Shaping a nanobody against an ant pheromone-binding protein

A phenylalanine on a helix near the target's N terminus offers its aromatic ring to a binder, amid leucines, methionines and scattered polar side chains. The target is pheromone-binding protein Gp-9-like isoform X1 from Wasmannia auropunctata, and the binder is a nanobody. All structures and binding effects described here are computed predictions, not laboratory measurements.

Target sequence: MSKTDVQICFNKTNVNLTDLMMMDQLVNDEVQTASINNSALKVSCLFACLLQKKGLMVGTNINVERMKEEMDNKSHLNTKDIAVRNNILDICIDRVKSKTNECDVILKLVLCVIAETKRYHKSIIR

Starting nanobody: QVQLVESGGGVVQPGRSLRLSCAASGSDVYILIMGWYRQAPGKQRELVASIVTDNGKTNYADSVKGRFTISRDNSKNTMYLQMNSLKPEDTAVYYCYAYVVNLDFPGLNLVGSYWGQGTQVTVSS

Predicted structure:
Amino acid sequence: MSKTDVQICFNKTNVNLTDLMMMDQLVNDEVQTASINNSALKVSCLFACLLQKKGLMVGTNINVERMKEEMDNKSHLNTKDIAVRNNILDICIDRVKSKTNECDVILKLVLCVIAETKRYHKSIIR
Amino acid sequence: QVQLVESGGGVVQPGRSLRLSCAASGSDVYILIMGWYRQAPGKQRELVASIVTDNGKTNYADSVKGRFTISRDNSKNTMYLQMNSLKPEDTAVYYCYAYVVNLDFPGLNLVGSYWGQGTQVTVSS
């Protein structure tokens, strides 16, 4: 993905720092997830644009198998951690299949991955 | 990975000036926004100023508007905060912040946020 692709997506979605920080706080469990607002949707549109520029998303369809392969090529994770990650992706992709809006698909996917990752970490009690 | 290194903090008297610098380095990233946060003892970390790297658009906290100026050197990945007319309430640890897009991201790891280790600013008589 080129720097030009990023510039196009950033300008197209009109995302600002407030929007990005709100999403970052959501991901880091600093804000209640029950409140989904316009900022979260705008950032999700940015993410959808970036995935489309990389060819990982076409319309509302995400190529999860290619996504897993790309992550594996960049990863030194052990087999267990890879299996956990891939299972969370499979669960969350299945939950968003019926969505017809690409921004909403990504918002729901991000929220699902956050929730499932937290659930997994709680289950192993470190 | 992105590394952010702050400099320019110190102890100054009220009404004086300081200039903070933040040098950013990293590969396979596009820095979307850089900014300064500060945290005083017993307080929440707060945004001071931010700058969009593509178009130079700035944003400031009301408490520093007109006194502080954020800027960036287009030829370097270095951001500055010029702090004028400093007040005791500006005393805090100042953190450089960057929000980036990972150009070679695996899966959903599209973006990242990075923090510097902080530089102390103390304004006292």

Residues are numbered sequentially along each chain, not by an antibody scheme. In the starting model, binder L32 and I33 in CDR1 and V52 in CDR2 gather around that phenylalanine, target F10, while CDR3 spreads across target L20, F47, L51 and M71. Each design is compared with the parent sequence, the best one so far. Changes are always in the binder.

The first design combines Y30W, L32V and S113R. Y30 lies against target K3, V6 and Q7 and hydrogen-bonds to Q7, L32 touches target F10, and S113 hydrogen-bonds to target D24. The design ranks far worse. It yields no reliable binding pose, so the loss cannot be traced to particular contacts.

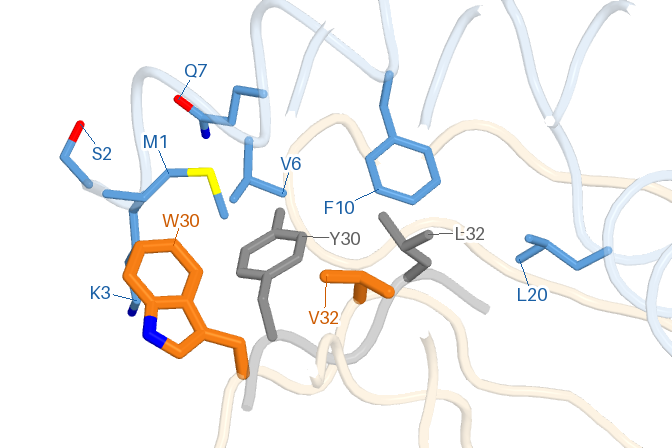
Y30W and L32V near target K3, V6, Q7 and F10, with old side chains gray, new ones orange and target residues blue. Here and below, any dashes link polar atoms that lie close in one sampled model; some don't hold up in repeat predictions, and the text doesn't count them.

F105L, P106D and G107Y alter the middle of CDR3. F105 rests on target M1, L51 and K54, with a backbone hydrogen bond to K54. P106 touches target M71, and G107 grazes target L51, M67 and M71. The combination is predicted to be deleterious. Its placement is uncertain, which leaves the cause open.

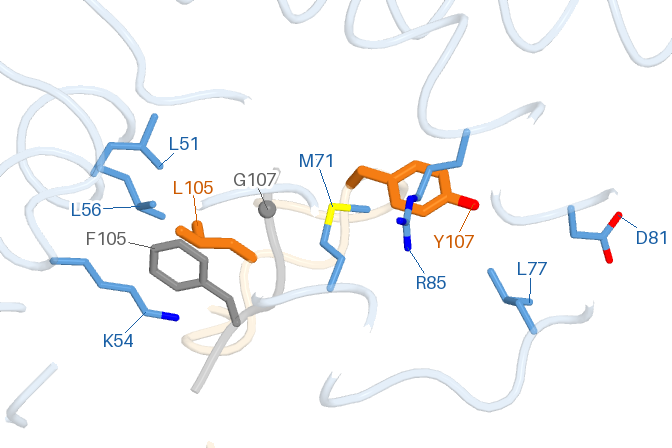
G107Y and F105L laid onto the parent's pose, near target L51, K54, L56 and M71.

F105G alone removes the ring that meets target M1, L51 and K54. This change is predicted to boost binding greatly and enters the parent sequence. The backbone bond to target K54 survives, and the backbones of binder L103, D104 and G107 gain hydrogen bonds to target M1, K74 and E70, respectively. Shedding a bulky hydrophobic side chain probably lets the loop settle more favorably.

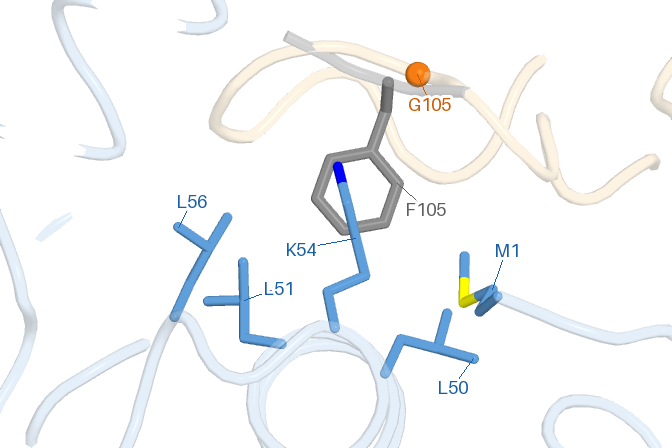
F105G beside target M1, L51 and K54.

Y99D, L103R and D104E come next. Y99 now lies across target L17, L20, M21 and D24, hydrogen-bonding to D24. L103 contacts target M1 and K3, and D104 forms a salt bridge with target K74. The design comes out far behind in the prediction, with no dependable pose. Aspartate may be ill suited to a hydrophobic patch beside an acid, although its effect is not isolated.

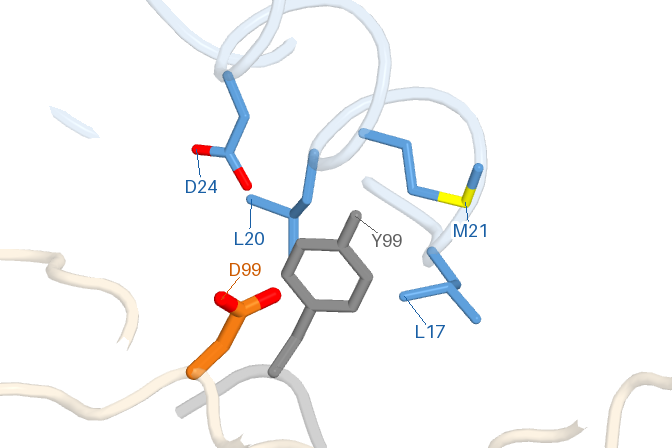
Y99D beside target L17, L20, M21 and D24.

Another design joins Y30V, D54E and Y99N. Y30 contacts target K3, V6 and Q7, D54 hydrogen-bonds to target N11, and Y99 covers the patch around target L20. Together the changes are predicted to diminish binding. E54 keeps the N11 bond and touches target Q7, but V30 loses Q7 and N99 retains only L20. The smaller replacements probably cannot match the reach of the tyrosines.

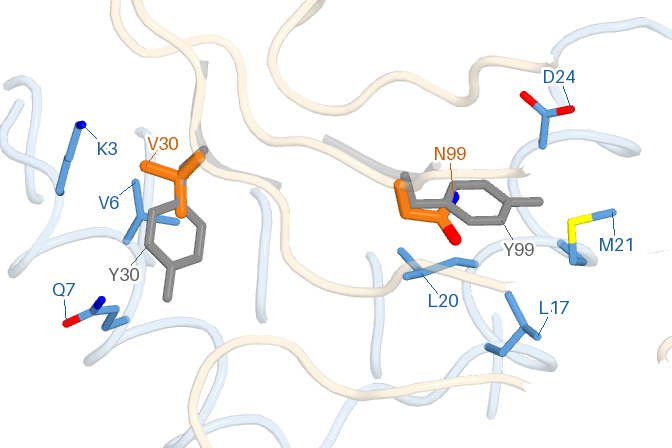
Y30V and Y99N with target K3, V6, Q7, L20 and D24.

N109G replaces a CDR3 residue that has no stable contact with the target. The design ranks worse. Glycine makes no stable contact either, but the backbone bonds to target M1 and E70 disappear, and binder L110 trades target F47 for K54. The asparagine may therefore help indirectly, by holding the loop in shape.

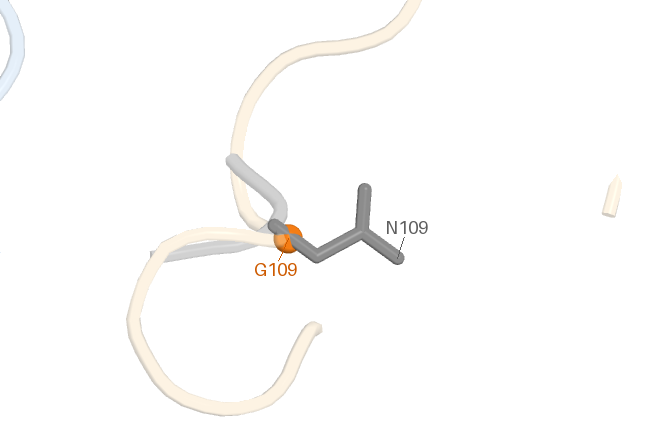
N109G, with no target residue near enough to draw.

M34N, D54Q and G105D span all three CDRs. M34 has no lasting target contact, D54 bonds to target N11, and the G105 backbone bonds to target K54. The set is predicted to be beneficial and is carried forward. Q54 keeps the N11 bond and rests against target Q7, while D105 only brushes K54. Binder L32, Y99 and L108 gain contact with target V6, L46 and F47, respectively. The added packing may outweigh the loss of the salt bridge to target K74 and the bond to target E70, but no single change can take the credit.

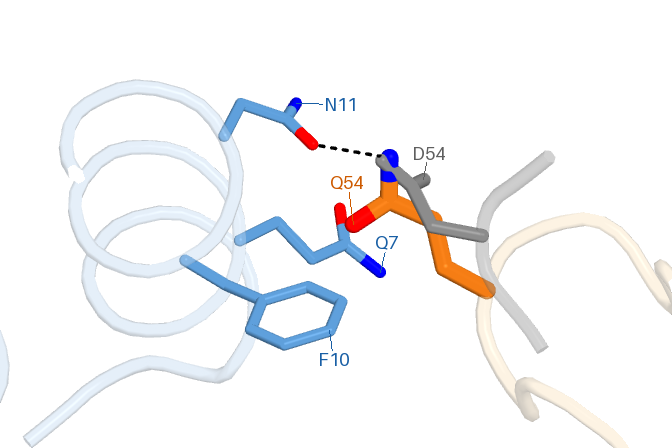
D54Q beside target Q7, F10 and N11.

Y30L, V52F and L108W are tried on this new parent sequence. Y30 hydrogen-bonds to target Q7, V52 touches target F10, and L108 sits against target F47 and V113. The design is predicted to be strongly deleterious and cannot be placed with confidence. Crowding by the larger rings and loss of the tyrosine hydroxyl are both possible causes.

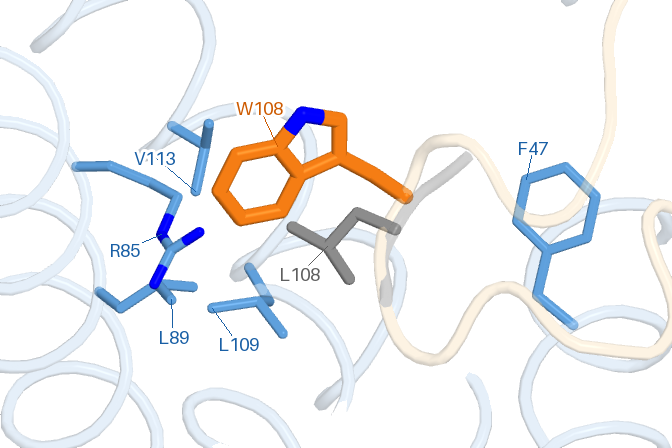
L108W among target F47, L89, L109 and V113.

V29F changes a CDR1 residue that makes no steady contact with the target. It is predicted to be neutral, and the parent sequence stands. The phenylalanine finds no partner either, which probably explains the indifference.

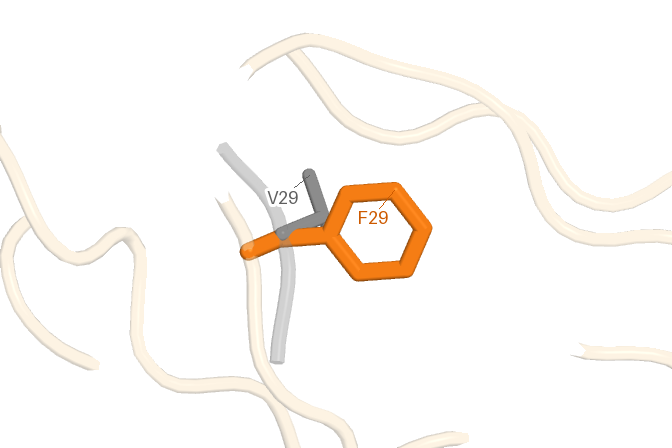
V29F, with no target residue within drawing distance.

L108P replaces the leucine lying against target F47 and V113. The design ranks far worse. Proline touches target M71 instead, and although binder S113 gains a bond to target D24, the backbone bond to target M1 and packing against target L46 and K74 are lost. In this sequence, proline seems to give up hydrophobic contact without adequate compensation.

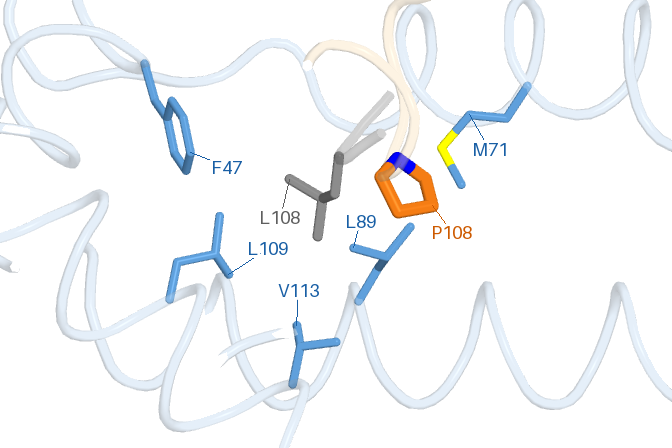
L108P with target F47, M71 and V113.

Y30R, Y97N and D105L are made together. Y30 meets target K3, V6 and Q7, Y97 covers target L17 and M21, and D105 skims target K54. The changes are predicted to diminish binding sharply. No trustworthy pose emerges, so contacts cannot explain the result.

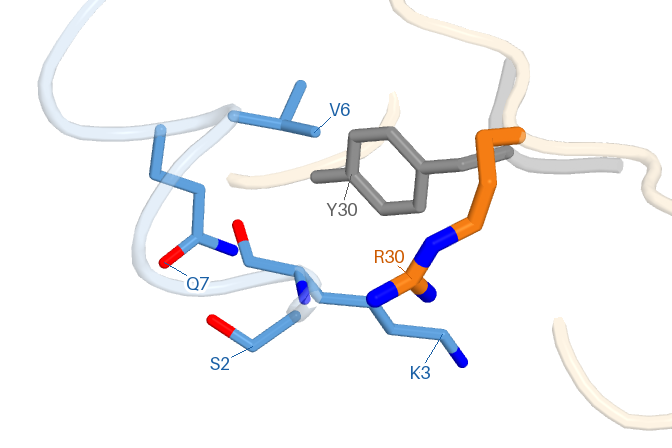
Y30R laid onto the parent's pose, near target K3, V6 and Q7.

The next design carries Y97F, Y99S and G107R. Y97 touches target L17 and M21, Y99 touches target L20 and L46, and G107 grazes target F47, L51, M67 and M71. It comes out far behind in the prediction. The nanobody shifts, with R107 reaching target V27, F97 keeping only L17, and S99 making scant contact. Binder V101 also leaves target V6 and L50. Both the lost ring at 99 and the added bulk at 107 may contribute.

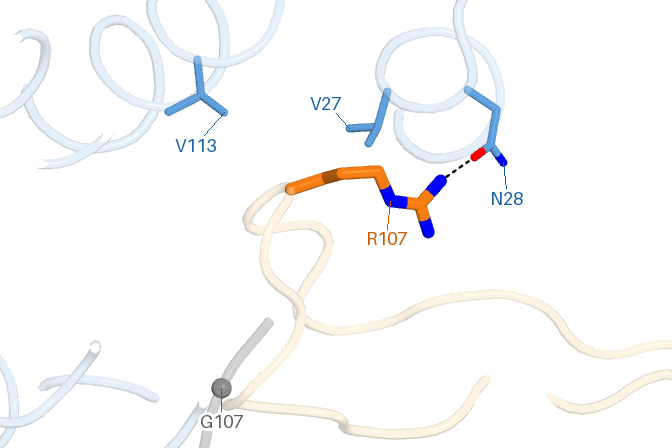
G107R near target V27, N28 and V113, with the old binder laid onto the new pose.

N34M, Q54S and P106V follow. N34 has no steady partner, Q54 engages target Q7 and N11, and P106 rests on target E70, M71 and K74. The design ranks about the same and is not kept. S54 scarcely reaches target F10 and N11, whereas V106 contacts target K54, L56, E70 and M71. Gains and losses may simply cancel.

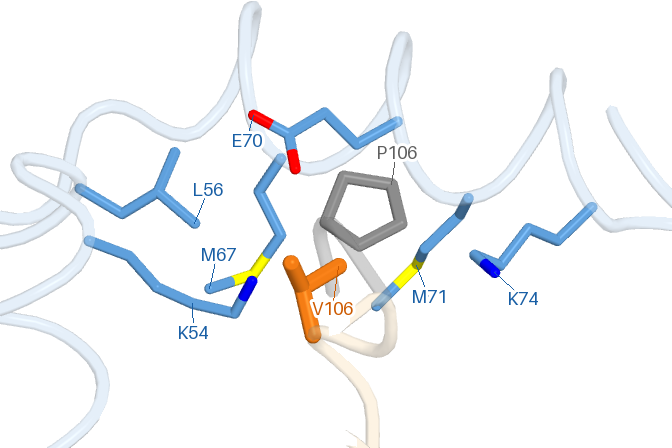
P106V among target K54, L56, E70, M71 and K74.

L108P is now combined with V111I and G112A. L108 contacts target F47 and V113, V111 also touches F47, and G112 has no stable contact. The design comes out ahead in the prediction and becomes the parent sequence. P108 again moves to target M71, while I111 spreads over target L46, F47 and L50. Because L108P alone ranks far worse on the same parent, one or both companion changes must make the difference. The extra carbon of isoleucine plausibly restores hydrophobic packing, though alanine could also help by stiffening the backbone.

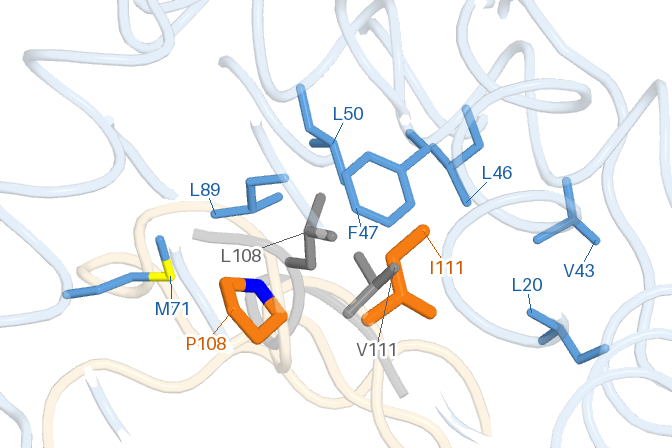
V111I and L108P with target L46, F47, L50 and M71.

Y99I, L110I and I111T all fall in CDR3. Y99 again spans target L17, L20, M21 and D24, L110 covers target F47, L50 and L51, and I111 covers target L46, F47 and L50. The design ranks far worse. I99 loses L17 and D24, I110 loses L51, and T111 keeps only F47. Thinner hydrophobic coverage is a likely cause, though the changes cannot be separated.

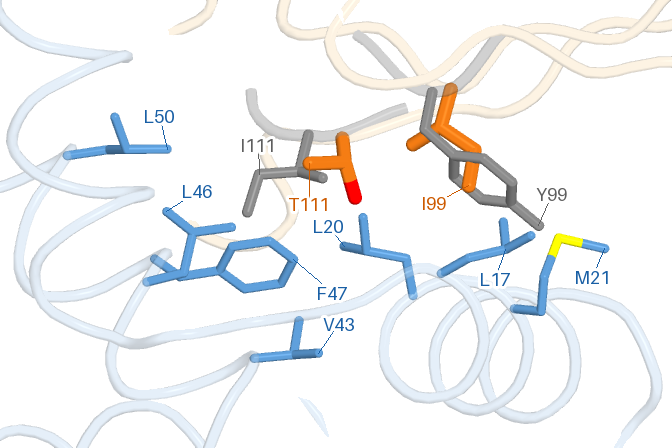
Y99I and I111T with target L20, M21, L46, F47 and L50.

Y99M alone replaces the tyrosine that lies over target L17, L20 and M21 and hydrogen-bonds to target D24. It is predicted to be strongly deleterious. Methionine holds on to L20 only. Hydrophobic character is apparently not enough here, where a broad ring tipped with a hydroxyl can serve both the nonpolar patch and the neighboring acid.

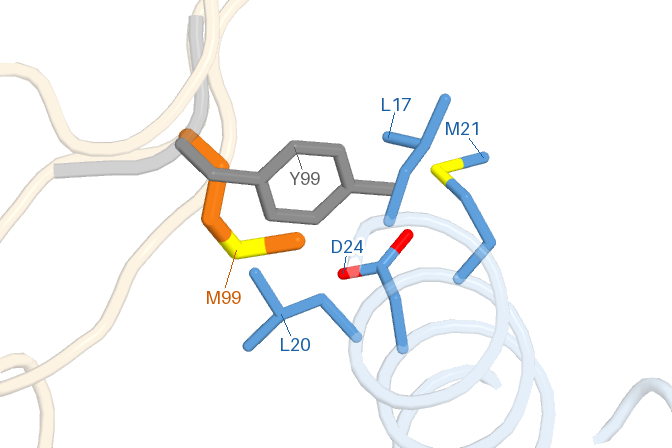
Y99M beside target L17, L20, M21 and D24.

The best design overall carries M34N, D54Q, F105D (by way of glycine), L108P, V111I and G112A. It ranks far better than the starting nanobody, and its interface is predicted with confidence.

Final sequence: QVQLVESGGGVVQPGRSLRLSCAASGSDVYILINGWYRQAPGKQRELVASIVTQNGKTNYADSVKGRFTISRDNSKNTMYLQMNSLKPEDTAVYYCYAYVVNLDDPGPNLIASYWGQGTQVTVSS

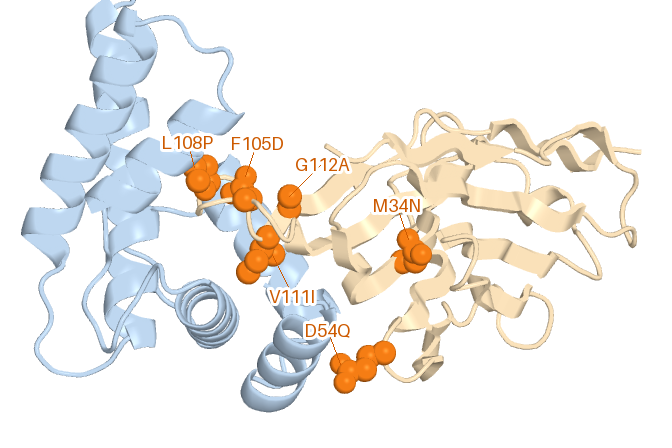
The final complex, with the target pale blue, the binder pale orange and side chains that differ from the start as orange spheres.

Against this target, the predictions favor broad hydrophobic contact edged with hydrogen bonds. The clearest preference is tyrosine at binder position 99, covering target L17, L20 and M21 and bonding to D24, since every design that replaces it ranks worse. Sizable aliphatic side chains, binder L110 and I111, suit the surface around target F47 and L50. On the evidence of grouped changes only, the models also favor binder Y30 against target Q7, aliphatic residues at 32 and 52 around target F10, and a polar residue at 54 near target N11.

Within CDR3, the predictions favor glycine or aspartate at 105 over a bulky hydrophobic residue, and asparagine over glycine at 109. They caution against large side chains at 107, though these are tried only in combination, and against proline at 108 without the accompanying changes at 111 and 112.